Substitutions in a minibinder designed against precorrin-2 dehydrogenase

The target is precorrin-2 dehydrogenase from Chloroflexota.

Target sequence: MVGGMVTTKSNVAFILRRDEGTMIYPVMLNIRGRRCVVVGGGRVAFRKVIGLLNAGAEVIVISPQLNALLTKLVDQSQIKWQSQRYVNGLLKPHQPFVVIAATDSPDVNRVVADDAEALGALVNIVDESAESDFNNMAVIDRSPLTIAISTGGASPALTTHLKQKLDTSIGDEYIVLAKWMQELRSDVQRQIPSENARHAFWYAVIDSEILSLLRSGHEQAAHDLLRRLLSECVEAVS

Starting binder sequence: MTKKERIEALIEEYIDPQRGVAEEMKQVIEEMKNYIASGGNDEKKLDEYRLDYEALETAAPFFGRYLVREVKKVLESEKDN

Structure prediction before any mutation:
């Protein structure tokens, strides 16, 4: 269900849900070491489990049965498995930070969501974006650069198109520069004490030929230019 | 068991999940192909197949990282006799 207006013939009712994408607080959620529960044992559950594991979470799966790949994760002690059908109250012993309701049954997913809400856990209900506390976004992950994209559930095709377009438009040169800027942060703070001067330095770096040199494959020349700009800025403020 | 025998066992534990990933990737592709052949054109459903395949692509390195980690533990443990 996308937010906005719902109309029926017997009643004209405007059901106010999340206004079309305007009341969302976009965040990077740190779940490393946090307990997360996934309810469900199929393909969708597997998809969610892999995402949580890649983010470093401690994962527990509640389901009477698991598909073969989830079973292998249990065999390797990568996740814990509680083998039972979901009933009210099963989340409480785990005290999860995040809960994902990923069963084929909307009724079961609702019970899971109600339990999570009562515990104060963040809940995602698969295929129910409007009823979820959070939803996954399309991500371009190029550490230290992360780009997250959401169309508010309006169009998976549009989201995929935008991801591909941004991925192409933001090439490796931006990633290399972002890494160099991250590596230089402490040196810049130490050598350029003024916040205004540091700000000007960073903009000079971005506006320089560094990105053009990186795009053309002249990495050493780009790095030499970065060092020269720093030296010039340090001399200018001494 | 010797370090060699322990590593050989770990390799066998790795091969089975990799075969499982490959089999499931093939199944996802066949299901998507059959859906299209039947006239299916729901963009949301087509995107679900893409997401399923993408998750499988990320699962293979996850199982490989497990193997590498466990082999490292074996190599760092007490030495072979």

All structures and outcomes described here are computed, and none has been tested experimentally.

The first variant carries Glu24Asn, in the binder's first helix, and is predicted to bind more weakly than the starting design. Glu24 forms a salt bridge with target Arg43, whereas the shorter, uncharged asparagine only grazes target Leu69. The lost charge pair is the likely cause, and the starting design remains the parent sequence, the best so far and the basis for the next variant.

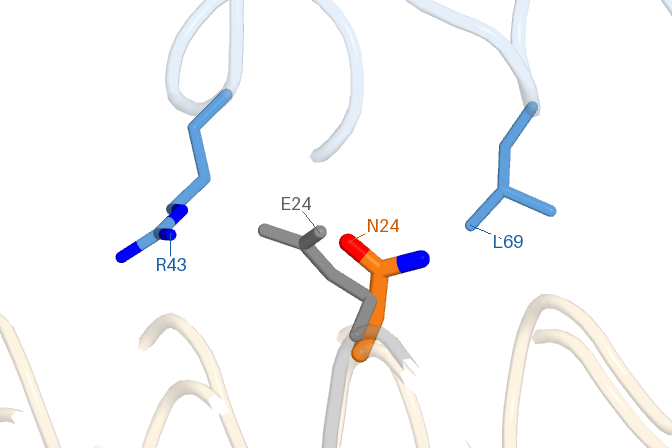
Glu24Asn is shown with target Arg43 and Leu69, with the old side chain in gray, the new one in orange and target residues in blue. Dashes in these pictures mark polar contacts in a single prediction; the description keeps to bonds found in a majority of the models.

Lys44Arg, in the second helix, is predicted to be neutral. The lysine makes only marginal contact with target Asp127, and the arginine has no persistent partner on the target. The positive charge is conserved and little contact is at stake, which may explain the tolerance. The parent sequence keeps Lys44.

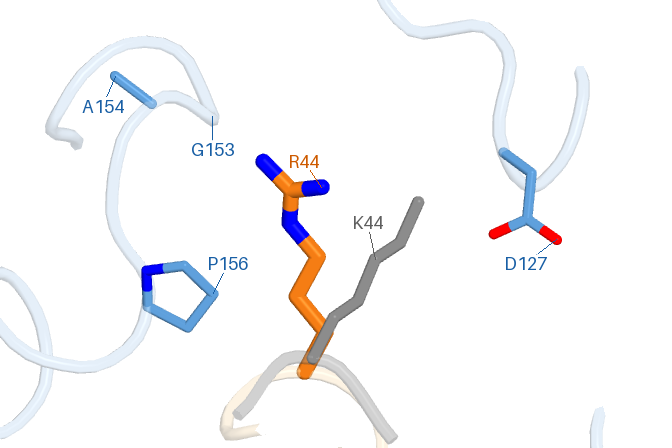
Lys44Arg is shown with target Asp127, Gly153, Ala154 and Pro156.

Leu56Asn, also in the second helix, produces a large predicted loss. Leu56 lies in light contact with target Phe46 and Leu69, and with asparagine in its place the binder cannot be positioned reliably on the target. So slight a contact does not by itself account for the effect. A polar amide may be poorly suited to these hydrophobic neighbours, or the leucine may support the binder's own fold. Leu56 is retained.

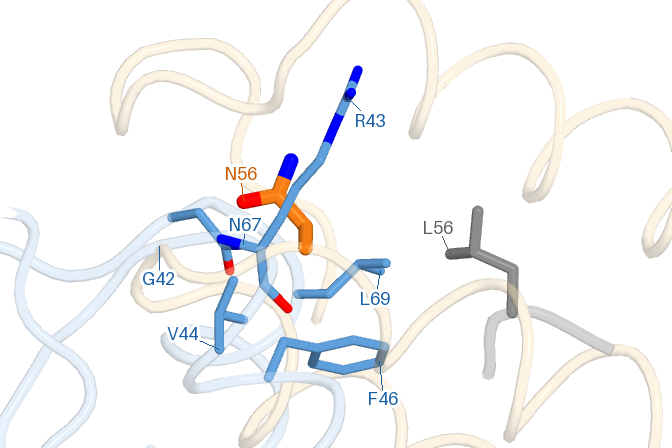
Leu56Asn is shown with the variant overlaid on the earlier design's pose, near target residues including Arg43, Phe46 and Leu69.

With Ala59Phe, one helical turn further along, the modelled interaction gets much weaker. The alanine methyl group rests against target Phe46 and Ile50, while the phenylalanine variant has no dependable binding orientation. Although both residues are hydrophobic, an aromatic ring probably needs more room than this close approach allows. The substitution is discarded.

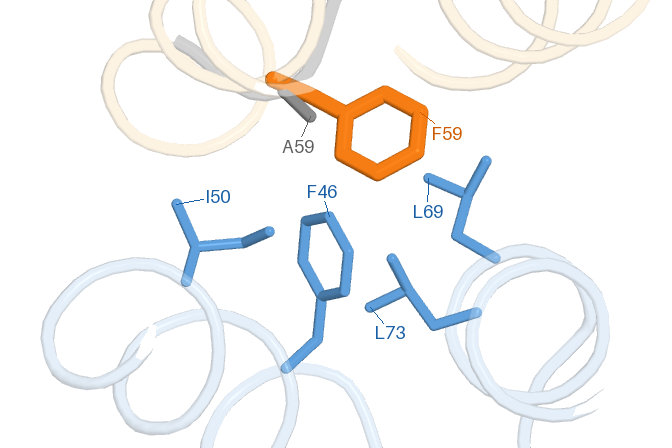
Ala59Phe is shown with target Phe46, Ile50, Leu69 and Leu73.

Leu51Glu, in the second helix, is predicted to be beneficial. Leu51 lies against target Arg47, and the glutamate preserves this packing while adding a salt bridge to the same residue. Glutamate plausibly suits arginine because its methylene groups can lie along the side chain while its carboxylate meets the charge. The first helix also rearranges its contacts. Binder Glu13 and Arg19 gain backbone hydrogen bonds with target Lys72, and Arg19 packs against that lysine. In exchange, binder Asp16 and Pro17 release Lys72, and Val21 leaves target Leu69. This variant becomes the parent sequence.

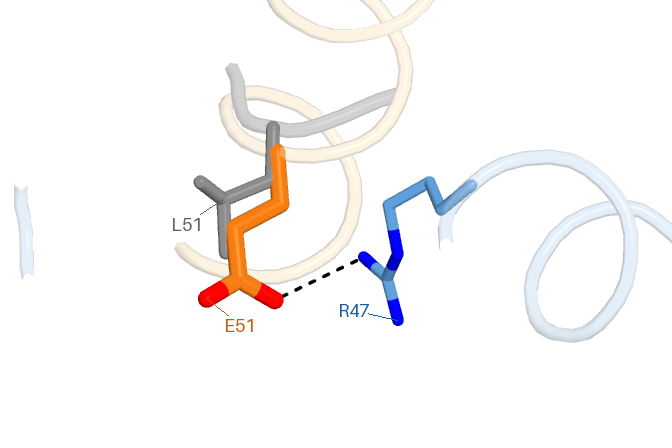
Leu51Glu is shown with target Arg47.

The Arg65Lys variant is a poorer predicted binder than the new parent. Arg65, late in the second helix, hydrogen bonds to target Asn54 in the starting design but only brushes it in this parent, and the lysine makes no lasting target contact. The first helix also returns to its original contacts with target Lys72 and Leu69. Since the charge is unchanged, arginine's reach and hydrogen bonding capacity may be what matters, although the local contact is too slight to establish this. Arg65 stays.

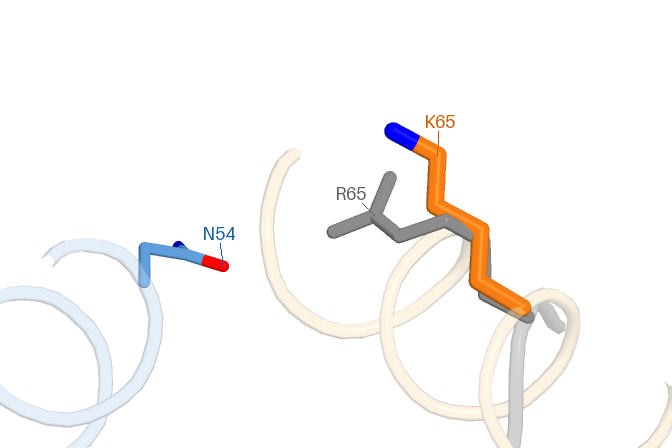
Arg65Lys is shown with target Asn54.

Arg19Gln, in the first helix, is predicted to be strongly deleterious. In the parent, Arg19 packs against target Lys72, shares a backbone hydrogen bond with it and forms a salt bridge with target Asp75. The glutamine maintains none of these interactions. Binder Glu13 also loses its hydrogen bond with Lys72, and binder Asp52 no longer rests on target Arg43, while binder Tyr14 gains contact with target Gln76. The long, charged side chain appears to help hold this arrangement together, and it is kept.

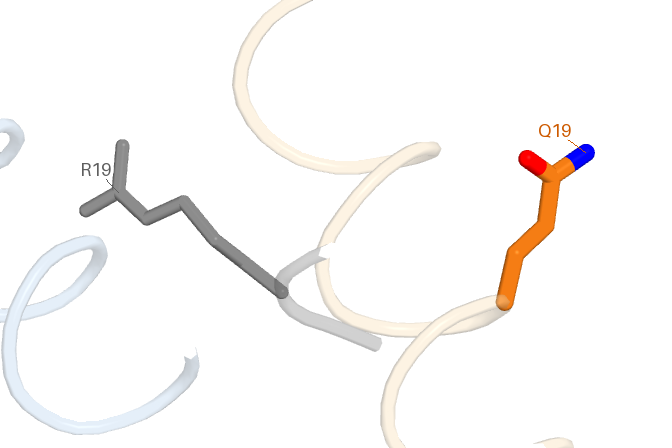
Arg19Gln is shown with the old binder overlaid on the new pose, with no target residue close enough to be drawn.

The variant with Tyr66His, in the second helix, is predicted to bind much more weakly. The tyrosine packs against target Gln76, whereas the histidine packs against and hydrogen bonds to target Gln78. Elsewhere, the Lys72 contacts of binder Glu13 and Arg19 give way to the Asp16 salt bridge, Val21 returns to target Leu69, and Arg65 hydrogen bonds to target Asn54. These exchanges do not explain a loss of this size. The parent sequence is unchanged.

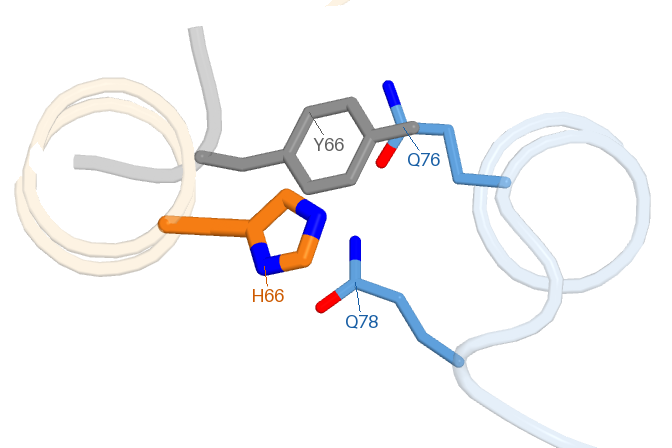
Tyr66His is shown with target Gln76 and Gln78.

Glu51Gln results in a large predicted loss. Glutamine has nearly the same shape as glutamate and still packs against target Arg47, but it cannot form the salt bridge. Several first-helix contacts with target Lys72 and Asp75 disappear as well. Because both leucine and glutamine pack here and both fare worse than glutamate, the negative charge is the most likely source of its advantage. Glu51 is retained.

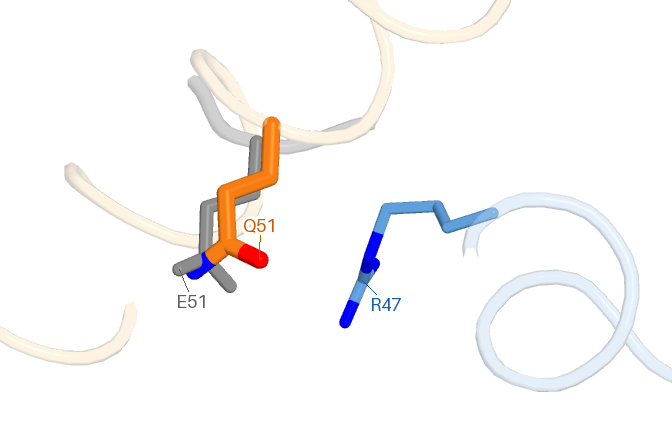
Glu51Gln is shown with target Arg47.

Gly20Ala, in the first helix, makes the modelled interaction weaker. The glycine just reaches target Leu69, while the alanine packs against target Lys72. Binder Glu13 and Arg19 lose their contacts with that lysine as Asp16 and Pro17 regain theirs, and binder Arg65 hydrogen bonds to target Asn54. The added methyl group may interfere with the way this particular parent holds Lys72. The substitution is not carried forward.

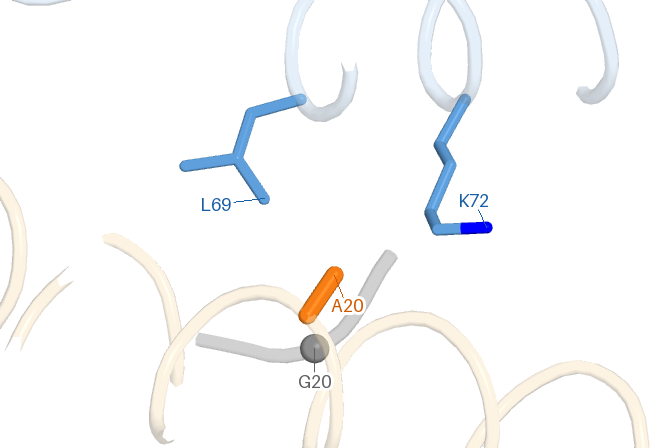
Gly20Ala is shown with target Leu69 and Lys72.

Pro17Asp, in the same helix, gives a predicted gain. The proline has no consistent target contact in the parent, whereas the aspartate forms a salt bridge with target Lys72 and a hydrogen bond with target Gln76. Binder Asp16 recovers its own salt bridge to Lys72, Glu13 packs against Gln76, and Leu56 settles against target Phe46. The earlier contacts of Glu13 and Arg19 with Lys72 are lost. Neighbouring carboxylates probably complement the lysine better than that arrangement does, and removing proline may also relax the local backbone. This variant, carrying both Pro17Asp and Leu51Glu, becomes the parent sequence.

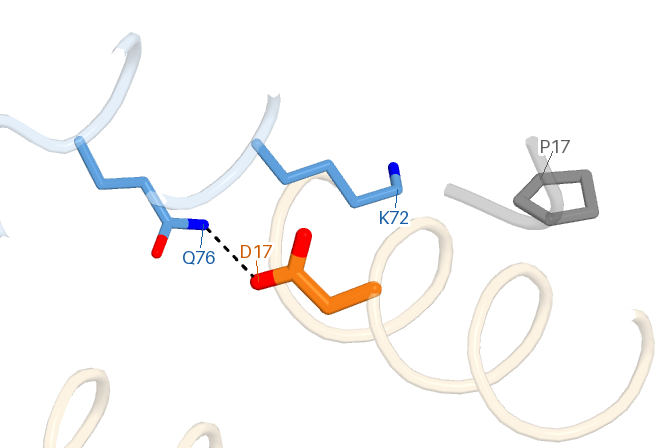
Pro17Asp is shown with target Lys72 and Gln76, with the old binder overlaid on the new pose.

Glu48Asp, in the second helix, leaves predicted binding essentially unchanged. Both side chains place a negative charge near target Asp127, so shortening the residue does not remove the potential repulsion. The variant does not show whether eliminating that charge would help. Glu48 remains in place.

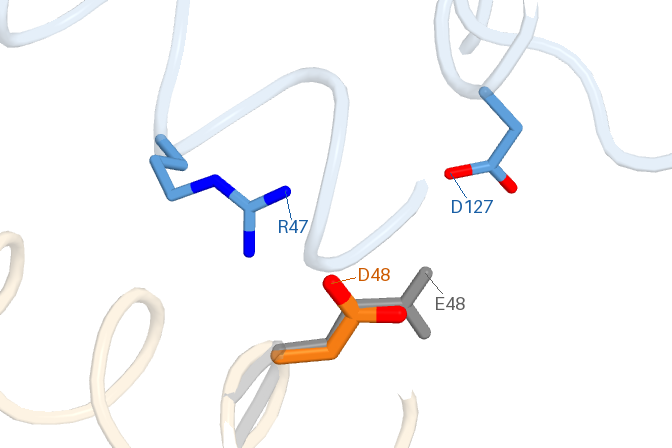
Glu48Asp is shown with target Arg47 and Asp127.

The predicted effect of Phe63Trp is neutral. Phe63, in the second helix, packs against target Leu73 and Gln76. Tryptophan keeps these contacts, extends to target Leu69 and Lys72, and adds a hydrogen bond to Gln76. The site evidently has room for a larger aromatic ring, but the broader contact brings no clear advantage, and the parent sequence keeps phenylalanine.

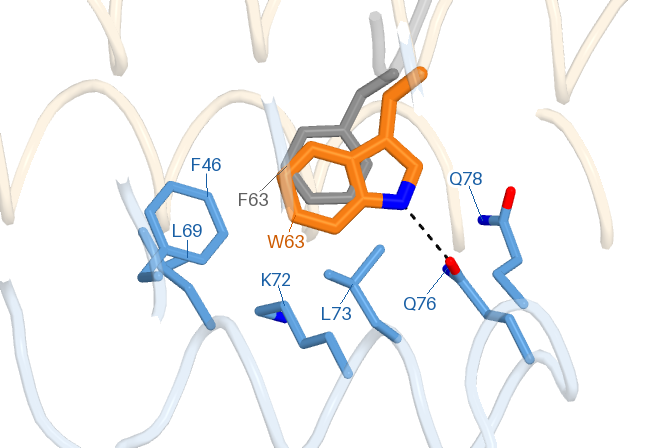
Phe63Trp is shown with target Phe46, Leu69, Lys72, Leu73, Gln76 and Gln78.

With Lys45Gln, the modelled interaction is about as strong as before. Neither residue at this second-helix position engages the target consistently, which is in keeping with the lack of effect. A hydrogen bond appears between binder Arg50 and target Thr160 without an evident benefit. The substitution is not adopted.

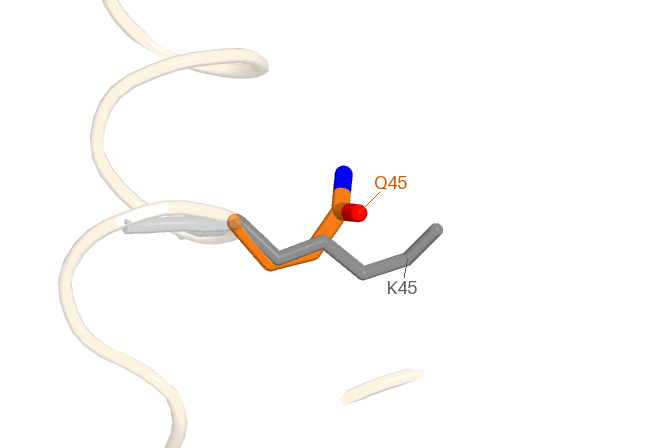
Lys45Gln is shown with no target residue close enough to be drawn.

Ala9Pro, early in the first helix, yields neither a predicted gain nor a loss. Both residues lie away from the target, and elsewhere binder Arg50 moves near the similarly charged target Lys163. Proline commonly disrupts helices, so this tolerance at the interface is little evidence that the fold would be equally stable. Ala9 is kept.

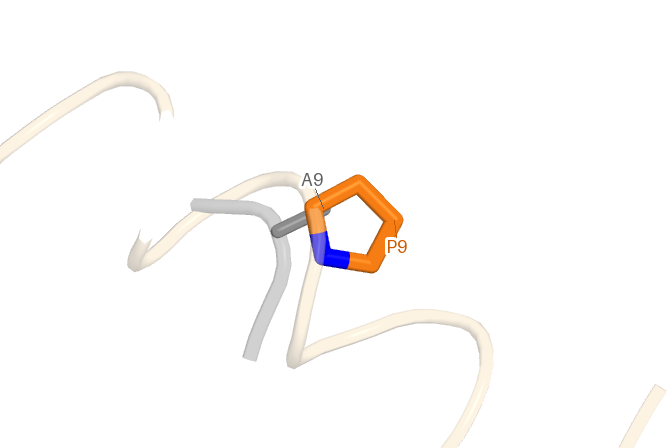
Ala9Pro is shown with no target residue close enough to be drawn.

Gly20Ala, now made in the parent containing Asp17, is predicted to be neutral. The glycine lightly contacts target Leu69 and Lys72, the alanine again packs against Lys72, and binder Arg50 gains a hydrogen bond to target Thr160. The contacts of Glu13 and Arg19 that this substitution displaced earlier are already absent, which may explain why it no longer carries a cost. Gly20 nevertheless stays.

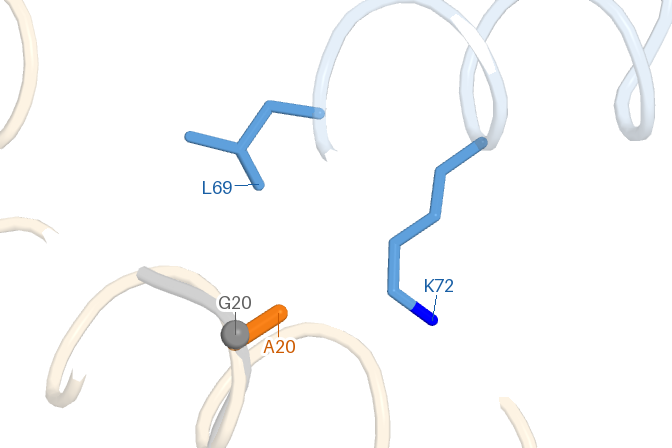
Gly20Ala is shown in the Asp17 background with target Leu69 and Lys72.

Tyr66Gln is predicted to bind about as tightly as the parent. Here the tyrosine packs against target Gln76 and Gln78, while the glutamine packs against and hydrogen bonds to Gln78. Binder Glu13 loses a hydrogen bond to Gln76. Histidine makes the same kinds of contact with Gln78 yet fares far worse, so these contacts cannot explain the difference, and the two variants also have different parents. Tyr66 is retained.

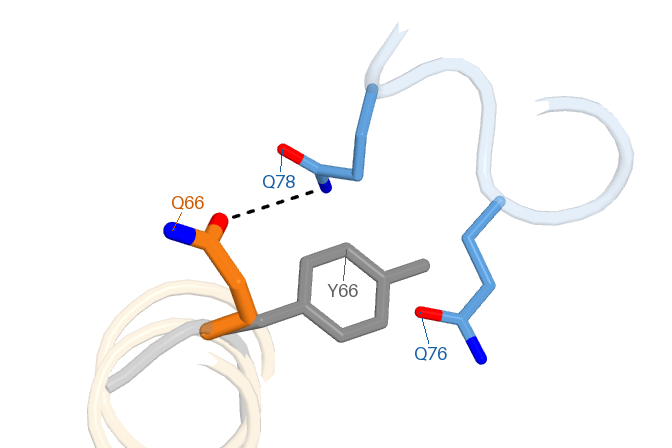
Tyr66Gln is shown with target Gln76 and Gln78.

The best design overall combines Pro17Asp and Leu51Glu. It is a much better predicted binder than the starting design, and its interface is modelled with confidence.

Final binder sequence: MTKKERIEALIEEYIDDQRGVAEEMKQVIEEMKNYIASGGNDEKKLDEYREDYEALETAAPFFGRYLVREVKKVLESEKDN

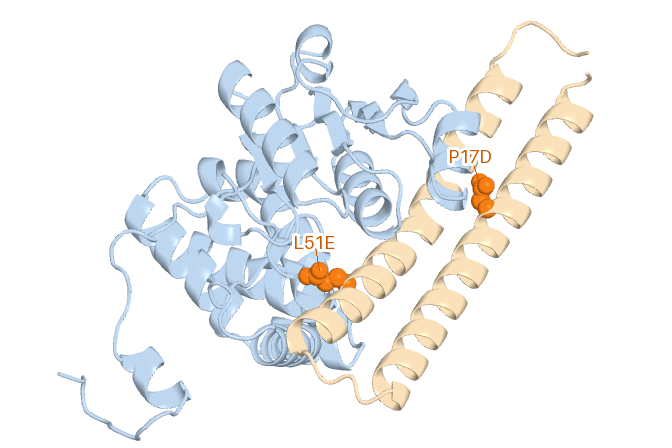
The final complex is shown with the target in pale blue, the binder in pale orange and the side chains that differ from the start as orange spheres.

The predictions favor a binder that meets this target's basic residues with acidic side chains. Glu51 and Asp52 pair with target Arg47, Asp16 and Asp17 with target Lys72, Glu24 and Glu31 with target Arg43, and Glu54 with target Lys163. The evidence is most direct at positions 17, 24 and 51, where the acidic residue outperforms each uncharged alternative tried.

The favored hydrophobic face keeps a leucine at position 56 against target Phe46 and a small alanine at position 59 against Phe46 and Ile50. Binder Phe62, which is not varied, covers target Ile50, Leu53 and Leu73, and position 63 accepts either phenylalanine or tryptophan beside Leu73 and Gln76. At the polar edge, the predictions prefer arginine to lysine at position 65, near target Asn54, and allow tyrosine or glutamine at position 66, near target Gln78.

The changes to avoid, according to the predictions, are neutralizing Glu24 or Glu51, placing a polar residue such as asparagine at position 56, and crowding position 59 with a bulky ring. Histidine at position 66 and glutamine at position 19 are also strongly disfavored, although both are tested only before Asp17 is introduced. Additional contacts alone do not ensure a predicted gain, and around target Lys72 the effect of a substitution can depend on the neighbouring binder residues.